# Shaping an antibody Fv against MraZ

The target is MraZ, a transcriptional regulator from Burkholderiales. The site is mostly helical, with two stretches of helix offering a mix of hydrophobic, polar and charged side chains, joined by the N-terminus and a loop residue.

Target sequence: MFQGTSVLAMDAKGRTAVPTRFRETLAQQCGGQLTLVKSPEGCLKLYPQPIWLELRARLLALPQDAAAWRRFLLGSAQDVELDSAGRFLIAPELRSFAKLQRDLKFMGVGSHFELWDAQVHADHEAATMASAMPASIAELNF

Starting Fv: VH: QVQLVQSGAEVKKPGASVKVSCKAFGYKITDLLLHWVRQAPGQGLEWVGWIDSFTGKTNYAQKFQGRVTMTRDTSISTAYMELSRLRSDDTAVYYCARMPVLTPLEGIWGQGTMVTVSS VL: DIQMTQSPSSVSASVGDRVTIACRASESIDGYLNWYQQRPGKAPQLLIYAASNLESGVPSRFSGSGSGTDFTLTINSLQPEDFATYYCQQGFSLPLTFGGGTKLEIK

Predicted structure:
Amino acid sequence: MFQGTSVLAMDAKGRTAVPTRFRETLAQQCGGQLTLVKSPEGCLKLYPQPIWLELRARLLALPQDAAAWRRFLLGSAQDVELDSAGRFLIAPELRSFAKLQRDLKFMGVGSHFELWDAQVHADHEAATMASAMPASIAELNF
Amino acid sequence: QVQLVQSGAEVKKPGASVKVSCKAFGYKITDLLLHWVRQAPGQGLEWVGWIDSFTGKTNYAQKFQGRVTMTRDTSISTAYMELSRLRSDDTAVYYCARMPVLTPLEGIWGQGTMVTVSS
Amino acid sequence: DIQMTQSPSSVSASVGDRVTIACRASESIDGYLNWYQQRPGKAPQLLIYAASNLESGVPSRFSGSGSGTDFTLTINSLQPEDFATYYCQQGFSLPLTFGGGTKLEIK
């Protein structure tokens, strides 16, 4: 279970690092092997490879009417392996899709992570706060 | 209906190699993260490793690193596990399997392949 | 490596009984636990994935619960075909590991 947000920077070559607190778990869980995938929300998702491989199997089993979304998700997938400093390279096409600049938000969201441009994420949160709260969330009485 | 069908039993001498096949029916092999698990006679289950049949990437348990090779031939929907430098304690039934982690994938096991290593 | 400890190692019970099998991980595996049934001379068969989700085609008398380190498999109203060995398996950390098994014998 991964949770929490970290503020990170991307370097000029397009590298960033997984926060230190997650690295041991990822080494144990997947040997530092992960997959980056586009999200319809405008971020990148970063999956430990075993989790991605299950999701991929489900995508491949979907009927023909899912072909465009299957192509979008699979066609963008980039396998990454964390180096000794926990860093990975983000391909230019994925950086362009997510509008990544220098400042990033890296968040654990259960079985995987989301990687956002900091400004795009701020705009996304503002939009969420302006929207109606779903009943399922309101029932939790925050 | 998805099935995994394995090659027949093998008898080998110590120091030899064995190659077990696992053919998928009802699904393309490329849709599978395929695990190999063994069970020595009268004993429990031991994970050997996996192959991502789509990419060909593998992950092996450290115990088998350097002795096991997992491959696949997507044209005939068949995966292979080869174990070299066999020892008597490699005597086991070897299974290929799809083993889910978090999602509702059908868990399927081959029928098993008995590998006997005897001097 | 994460060690999986099952208890009891064997149990003898009658048709209609409720049976509970425990599985404990040496460290947290969140909910990444599977349960398998293995009948004599057969391959293991998945019963439960992700701690509590019943595999398709498995009778509803089987249920799983737990998270973290402590998990249980429960069989309500034991049937003659439930004579088998049961294994838990963690899917959280490499290498994947199994419990030692629990042999269920019908009286």

All structures and binding outcomes here are computed predictions, and none comes from an assay. Binder residues are marked HC or LC for heavy or light chain, and unmarked residues belong to MraZ. Numbering is sequential along each chain, not by an antibody scheme. Each variant is built on and compared with the reference, the best design so far.

## CDR-L1 and CDR-H3

The complex between MraZ and the LC Y32I variant is predicted to be less tight than the starting one. LC Y32, in CDR-L1, only grazes Q29, I51 and S111, yet with isoleucine there is no reliable binding pose. Such light contacts hardly explain the loss, though the ring may fill space that a shorter, branched side chain cannot. The tyrosine stays.

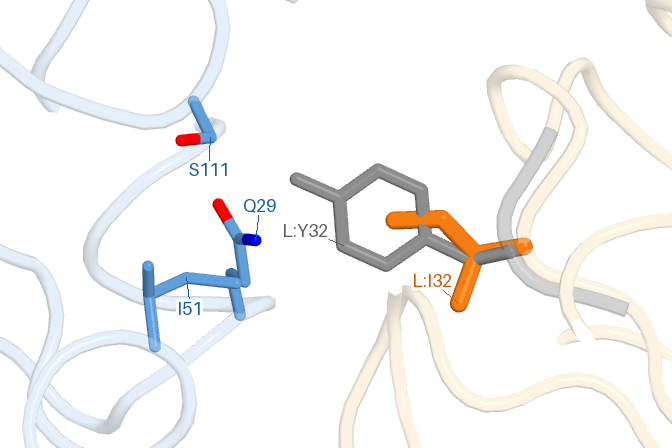
LC Y32I beside Q29, I51 and S111, with the old side chain gray, the new one orange and target residues blue. Here and below, any dashes link polar atoms that lie close in one sampled model; a bond that most other predictions lack is treated as absent in the text.

HC L105V yields a binder expected to grip MraZ more firmly, and it becomes the reference. The CDR-H3 leucine lies against E54, A57 and R58, whereas valine just brushes E54. Meanwhile HC L32 gains contact with E54 and A57, and HC D31 leaves L60. The smaller side chain may let CDR-H1 settle differently against this helix.

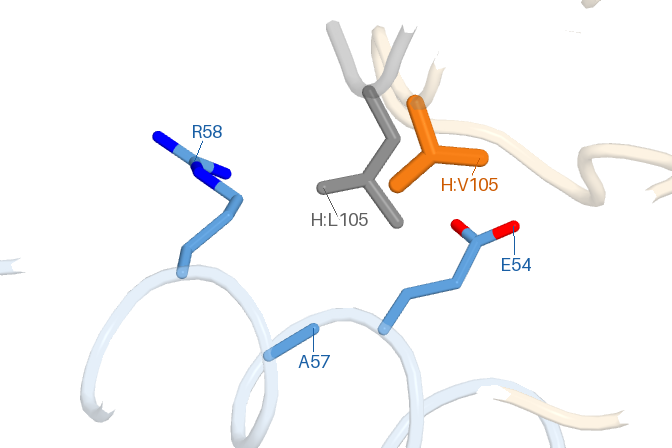
HC L105V with E54, A57 and R58.

## CDR-H2 and CDR-H1 along the helix

With HC W50N in place, the Fv is modelled to bind more loosely. In the reference this CDR-H2 tryptophan merely skims Q49, but the asparagine variant cannot be placed with confidence. The indole may support the surrounding loops in a way a small amide cannot, and it is retained.

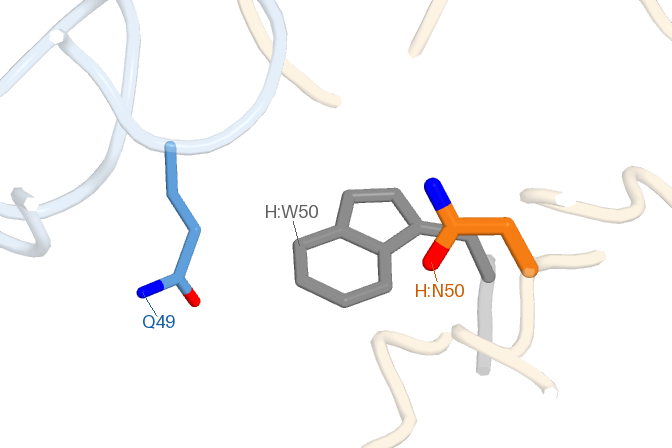
HC W50N next to Q49.

Following HC D52F, predicted binding is far weaker. The CDR-H2 aspartate rests on L53 and forms a salt bridge with R56, while the phenylalanine variant has no dependable pose. Replacing the arginine's charge partner with a bulky, neutral ring is the likely cause, and the reference is unchanged.

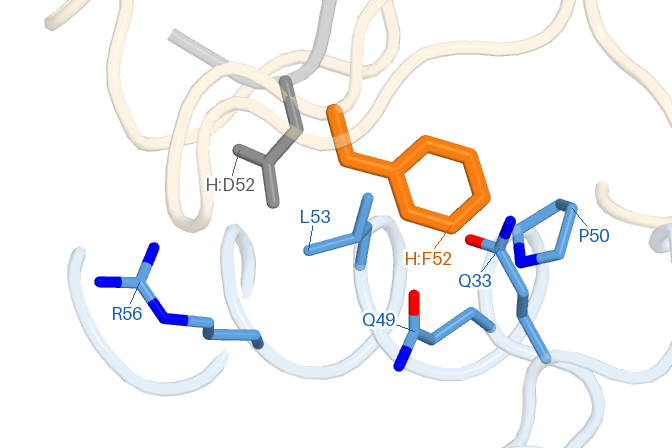
HC D52F among Q33, Q49, P50, L53 and R56.

In the model, HC L32Y appears to leave the Fv much worse at binding MraZ. The CDR-H1 leucine sits against E54 and A57, and with tyrosine no convincing complex emerges. There is probably too little room for a long, rigid ring, so leucine remains.

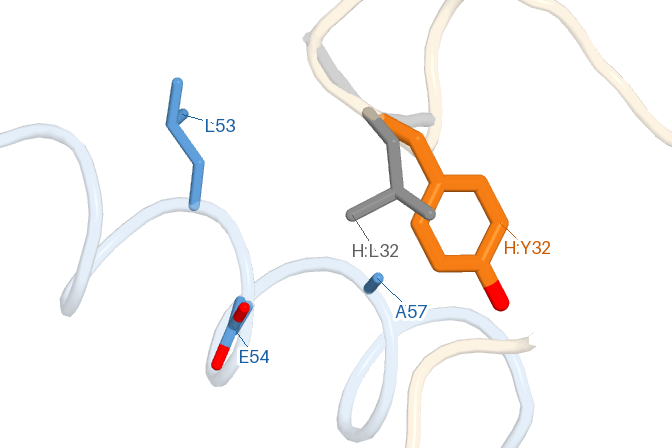
HC L32Y facing L53, E54 and A57.

If the binder takes on HC L33V, its engagement is expected to stay about the same. Valine at this CDR-H1 position keeps the leucine's contact with L53 but not P50. HC F54 gains L60, while HC L32 loses E54 and A57 and HC T30 loses a backbone hydrogen bond to R56. These shifts bring no clear advantage, and the mutation is not kept.

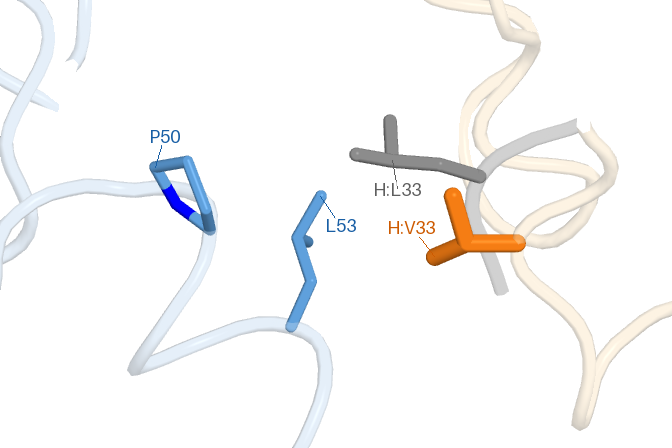
HC L33V with P50 and L53.

## CDR-H3 and CDR-L3, from P50 to R58

The HC L102N variant forms a complex computed to be far less tight than the reference. This CDR-H3 leucine covers I51 while its backbone hydrogen-bonds to E54, and with asparagine the pose becomes uncertain. An amide of similar size is presumably a poor partner for the hydrophobic I51, and the variant is dropped.

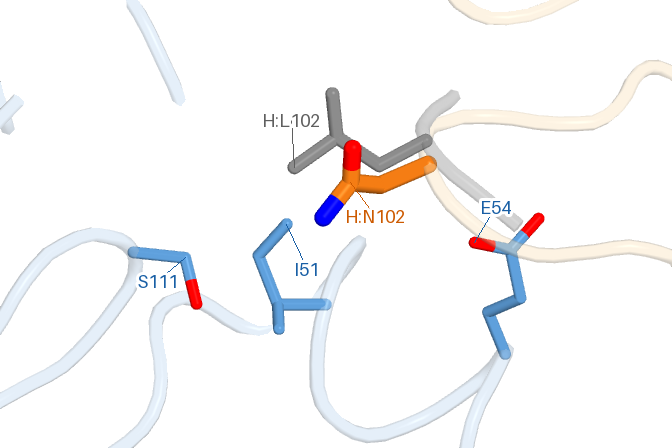
HC L102N near I51, E54 and S111.

HC T103G gives an Fv with a firmer predicted grip, and it is carried forward. Glycine gives up the threonine's side-chain hydrogen bond to E54 but keeps the backbone one. HC P104 and HC V105 now meet R58, and HC F54 reaches L60. Against that, HC T30 parts from R56, HC L32 from E54 and LC L94 from Q29. Removing the side chain plausibly lets CDR-H3 fit the helix better.

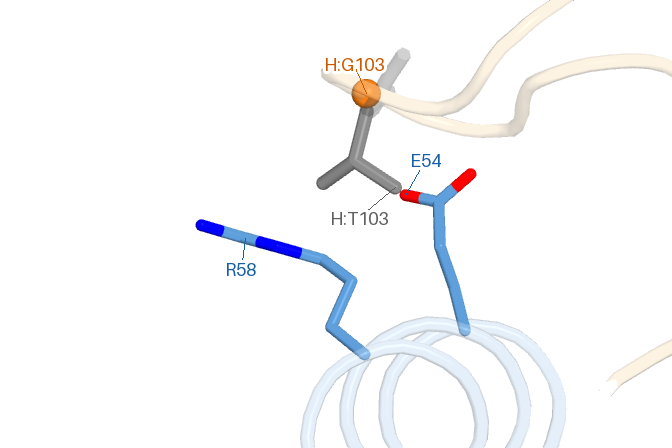
HC T103G with E54 and R58.

Once LC L94Y is introduced, the Fv is predicted to bind more tightly, making this the new reference. The CDR-L3 leucine makes only glancing contact with Q28 and Q29, whereas tyrosine lies against P50. HC W50 shifts from P50 to L53, and LC S93 loses its hydrogen bond to the Q28 backbone. Aromatic rings pair well with proline, which may account for the gain.

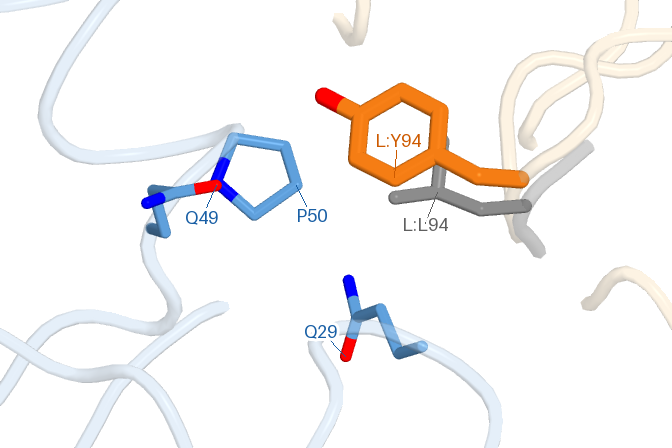
LC L94Y beside Q29, Q49 and P50.

After HC V101G, modelled binding is much weaker. The CDR-H3 valine touches P50 and E54 and makes a backbone hydrogen bond to E54, but the glycine variant has no trustworthy pose. Glycine could in principle make the same bond, so lost packing or a floppier loop is the likelier cause. Valine is kept.

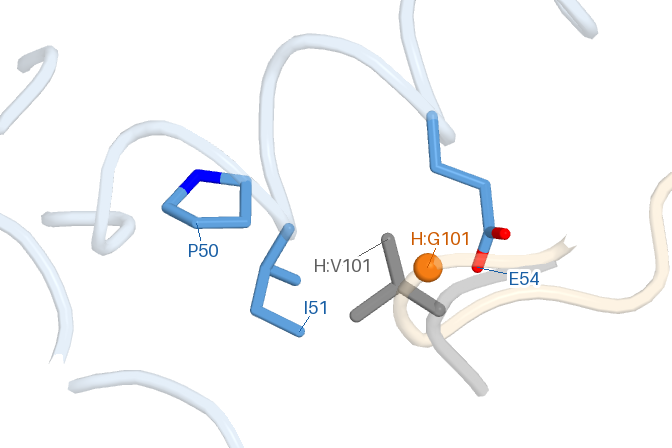
HC V101G, laid onto the earlier design's pose, with P50, I51 and E54.

In the model, HC V105L seems to make the Fv far worse at binding. Valine now contacts E54 and R58, and restoring the starting leucine leaves no well-defined complex. Leucine does have a pose in the starting design, so the intervening mutations may have left it less room. Valine is preferred in both settings and stays.

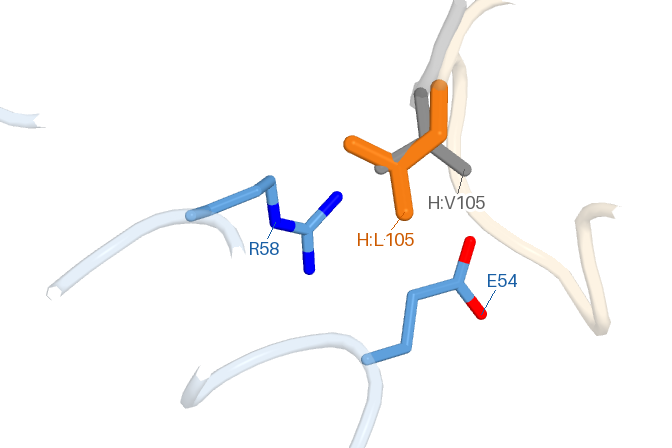
HC V105L with E54 and R58.

## CDR-L1 and the target's N-terminus

If the Fv takes on LC D30Y, its engagement is predicted to be enhanced. The CDR-L1 aspartate hydrogen-bonds to the backbone of M1, while tyrosine lies against M1 and T25 and hydrogen-bonds to T25. LC Y32 and LC F92 also close in on M1, and LC S93 regains its bond to the Q28 backbone. An aromatic cluster around the methionine is a plausible source of the gain, and this variant becomes the reference.

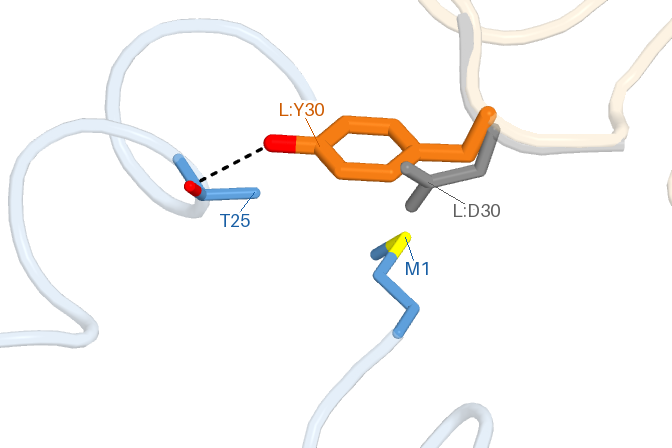
LC D30Y with M1 and T25.

## CDR-H3 beside E54 and R58

The complex with the HC G103R variant is computed to be less tight than the reference. Arginine keeps the glycine's backbone bond to E54 and adds packing there, but brings a positive charge close to R58. HC V101 loses P50, HC V105 loses E54 and LC F92 loses M1. Both repulsion and bulk may contribute, and the variant is set aside.

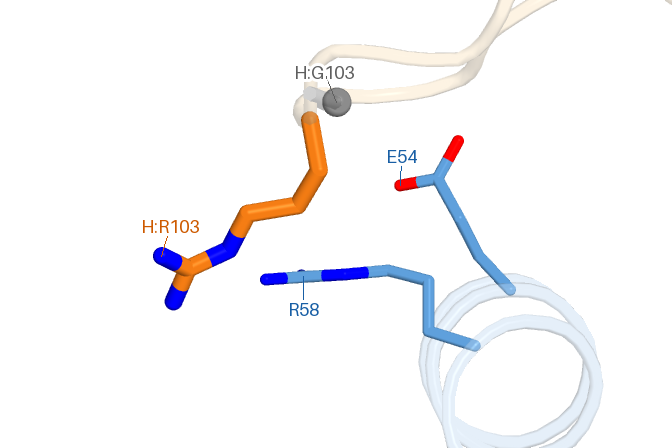
HC G103R near E54 and R58.

HC G103I yields a binder expected to hold MraZ far less firmly. The backbone bond to E54 again survives, and isoleucine adds contacts with E54, L55 and R58, but HC V101 loses P50 and LC S93 loses its bond to Q28. Since isoleucine is uncharged, repulsion cannot be the whole story at this position. Glycine outranks threonine, arginine and isoleucine, which suggests that the loop needs its small size or backbone freedom.

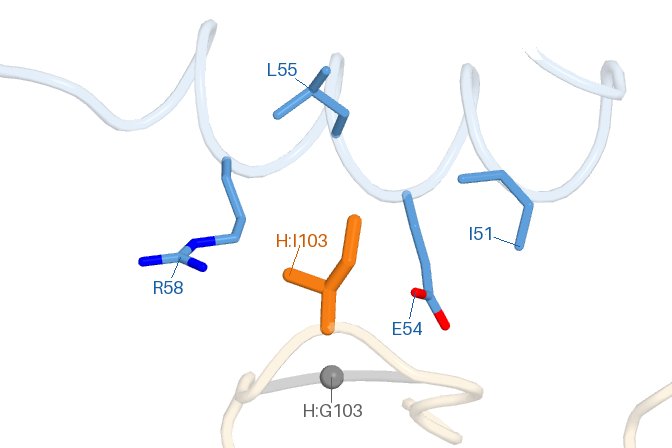
HC G103I among I51, E54, L55 and R58.

## The whole interface

The best design carries HC T103G, HC L105V, LC D30Y and LC L94Y. It is predicted to bind far better than the start, and its interface is modelled with confidence.

Final Fv: VH: QVQLVQSGAEVKKPGASVKVSCKAFGYKITDLLLHWVRQAPGQGLEWVGWIDSFTGKTNYAQKFQGRVTMTRDTSISTAYMELSRLRSDDTAVYYCARMPVLGPVEGIWGQGTMVTVSS VL: DIQMTQSPSSVSASVGDRVTIACRASESIYGYLNWYQQRPGKAPQLLIYAASNLESGVPSRFSGSGSGTDFTLTINSLQPEDFATYYCQQGFSYPLTFGGGTKLEIK

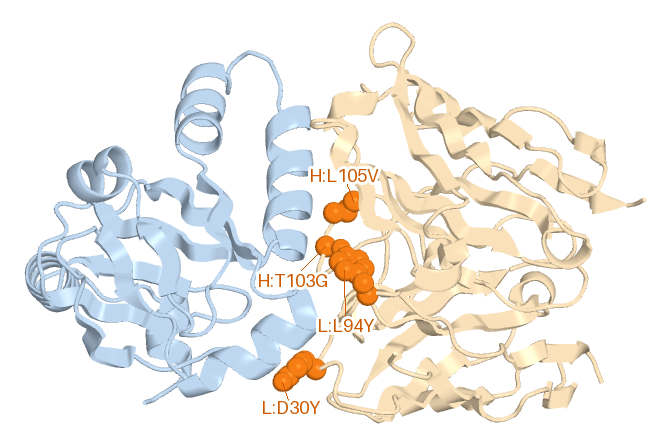
The final complex, with MraZ pale blue, the Fv pale orange and the side chains that differ from the start as orange spheres.

The predictions favor a binder that holds E54 through the backbone of HC 101 to 103. They prefer hydrophobic side chains at HC V101 and HC L102 to cover P50 and I51, glycine at HC 103 and a compact valine at HC 105. Alongside, HC D52 supplies a charge partner for R56, leucine suits HC 32, and either leucine or valine serves at HC 33 against L53. Aromatics are favored at LC 30 and LC 32 around M1, at LC 94 against P50, and at HC 50 beside L53.

The same predictions argue against added bulk at HC 32, HC 103 or HC 105, a positive charge near R58, and a large neutral ring in place of the acid facing R56. They also disfavor stripping away the hydrophobic cover of P50 and I51. Along this helix, fit appears to matter more than the extra contacts a larger side chain can make.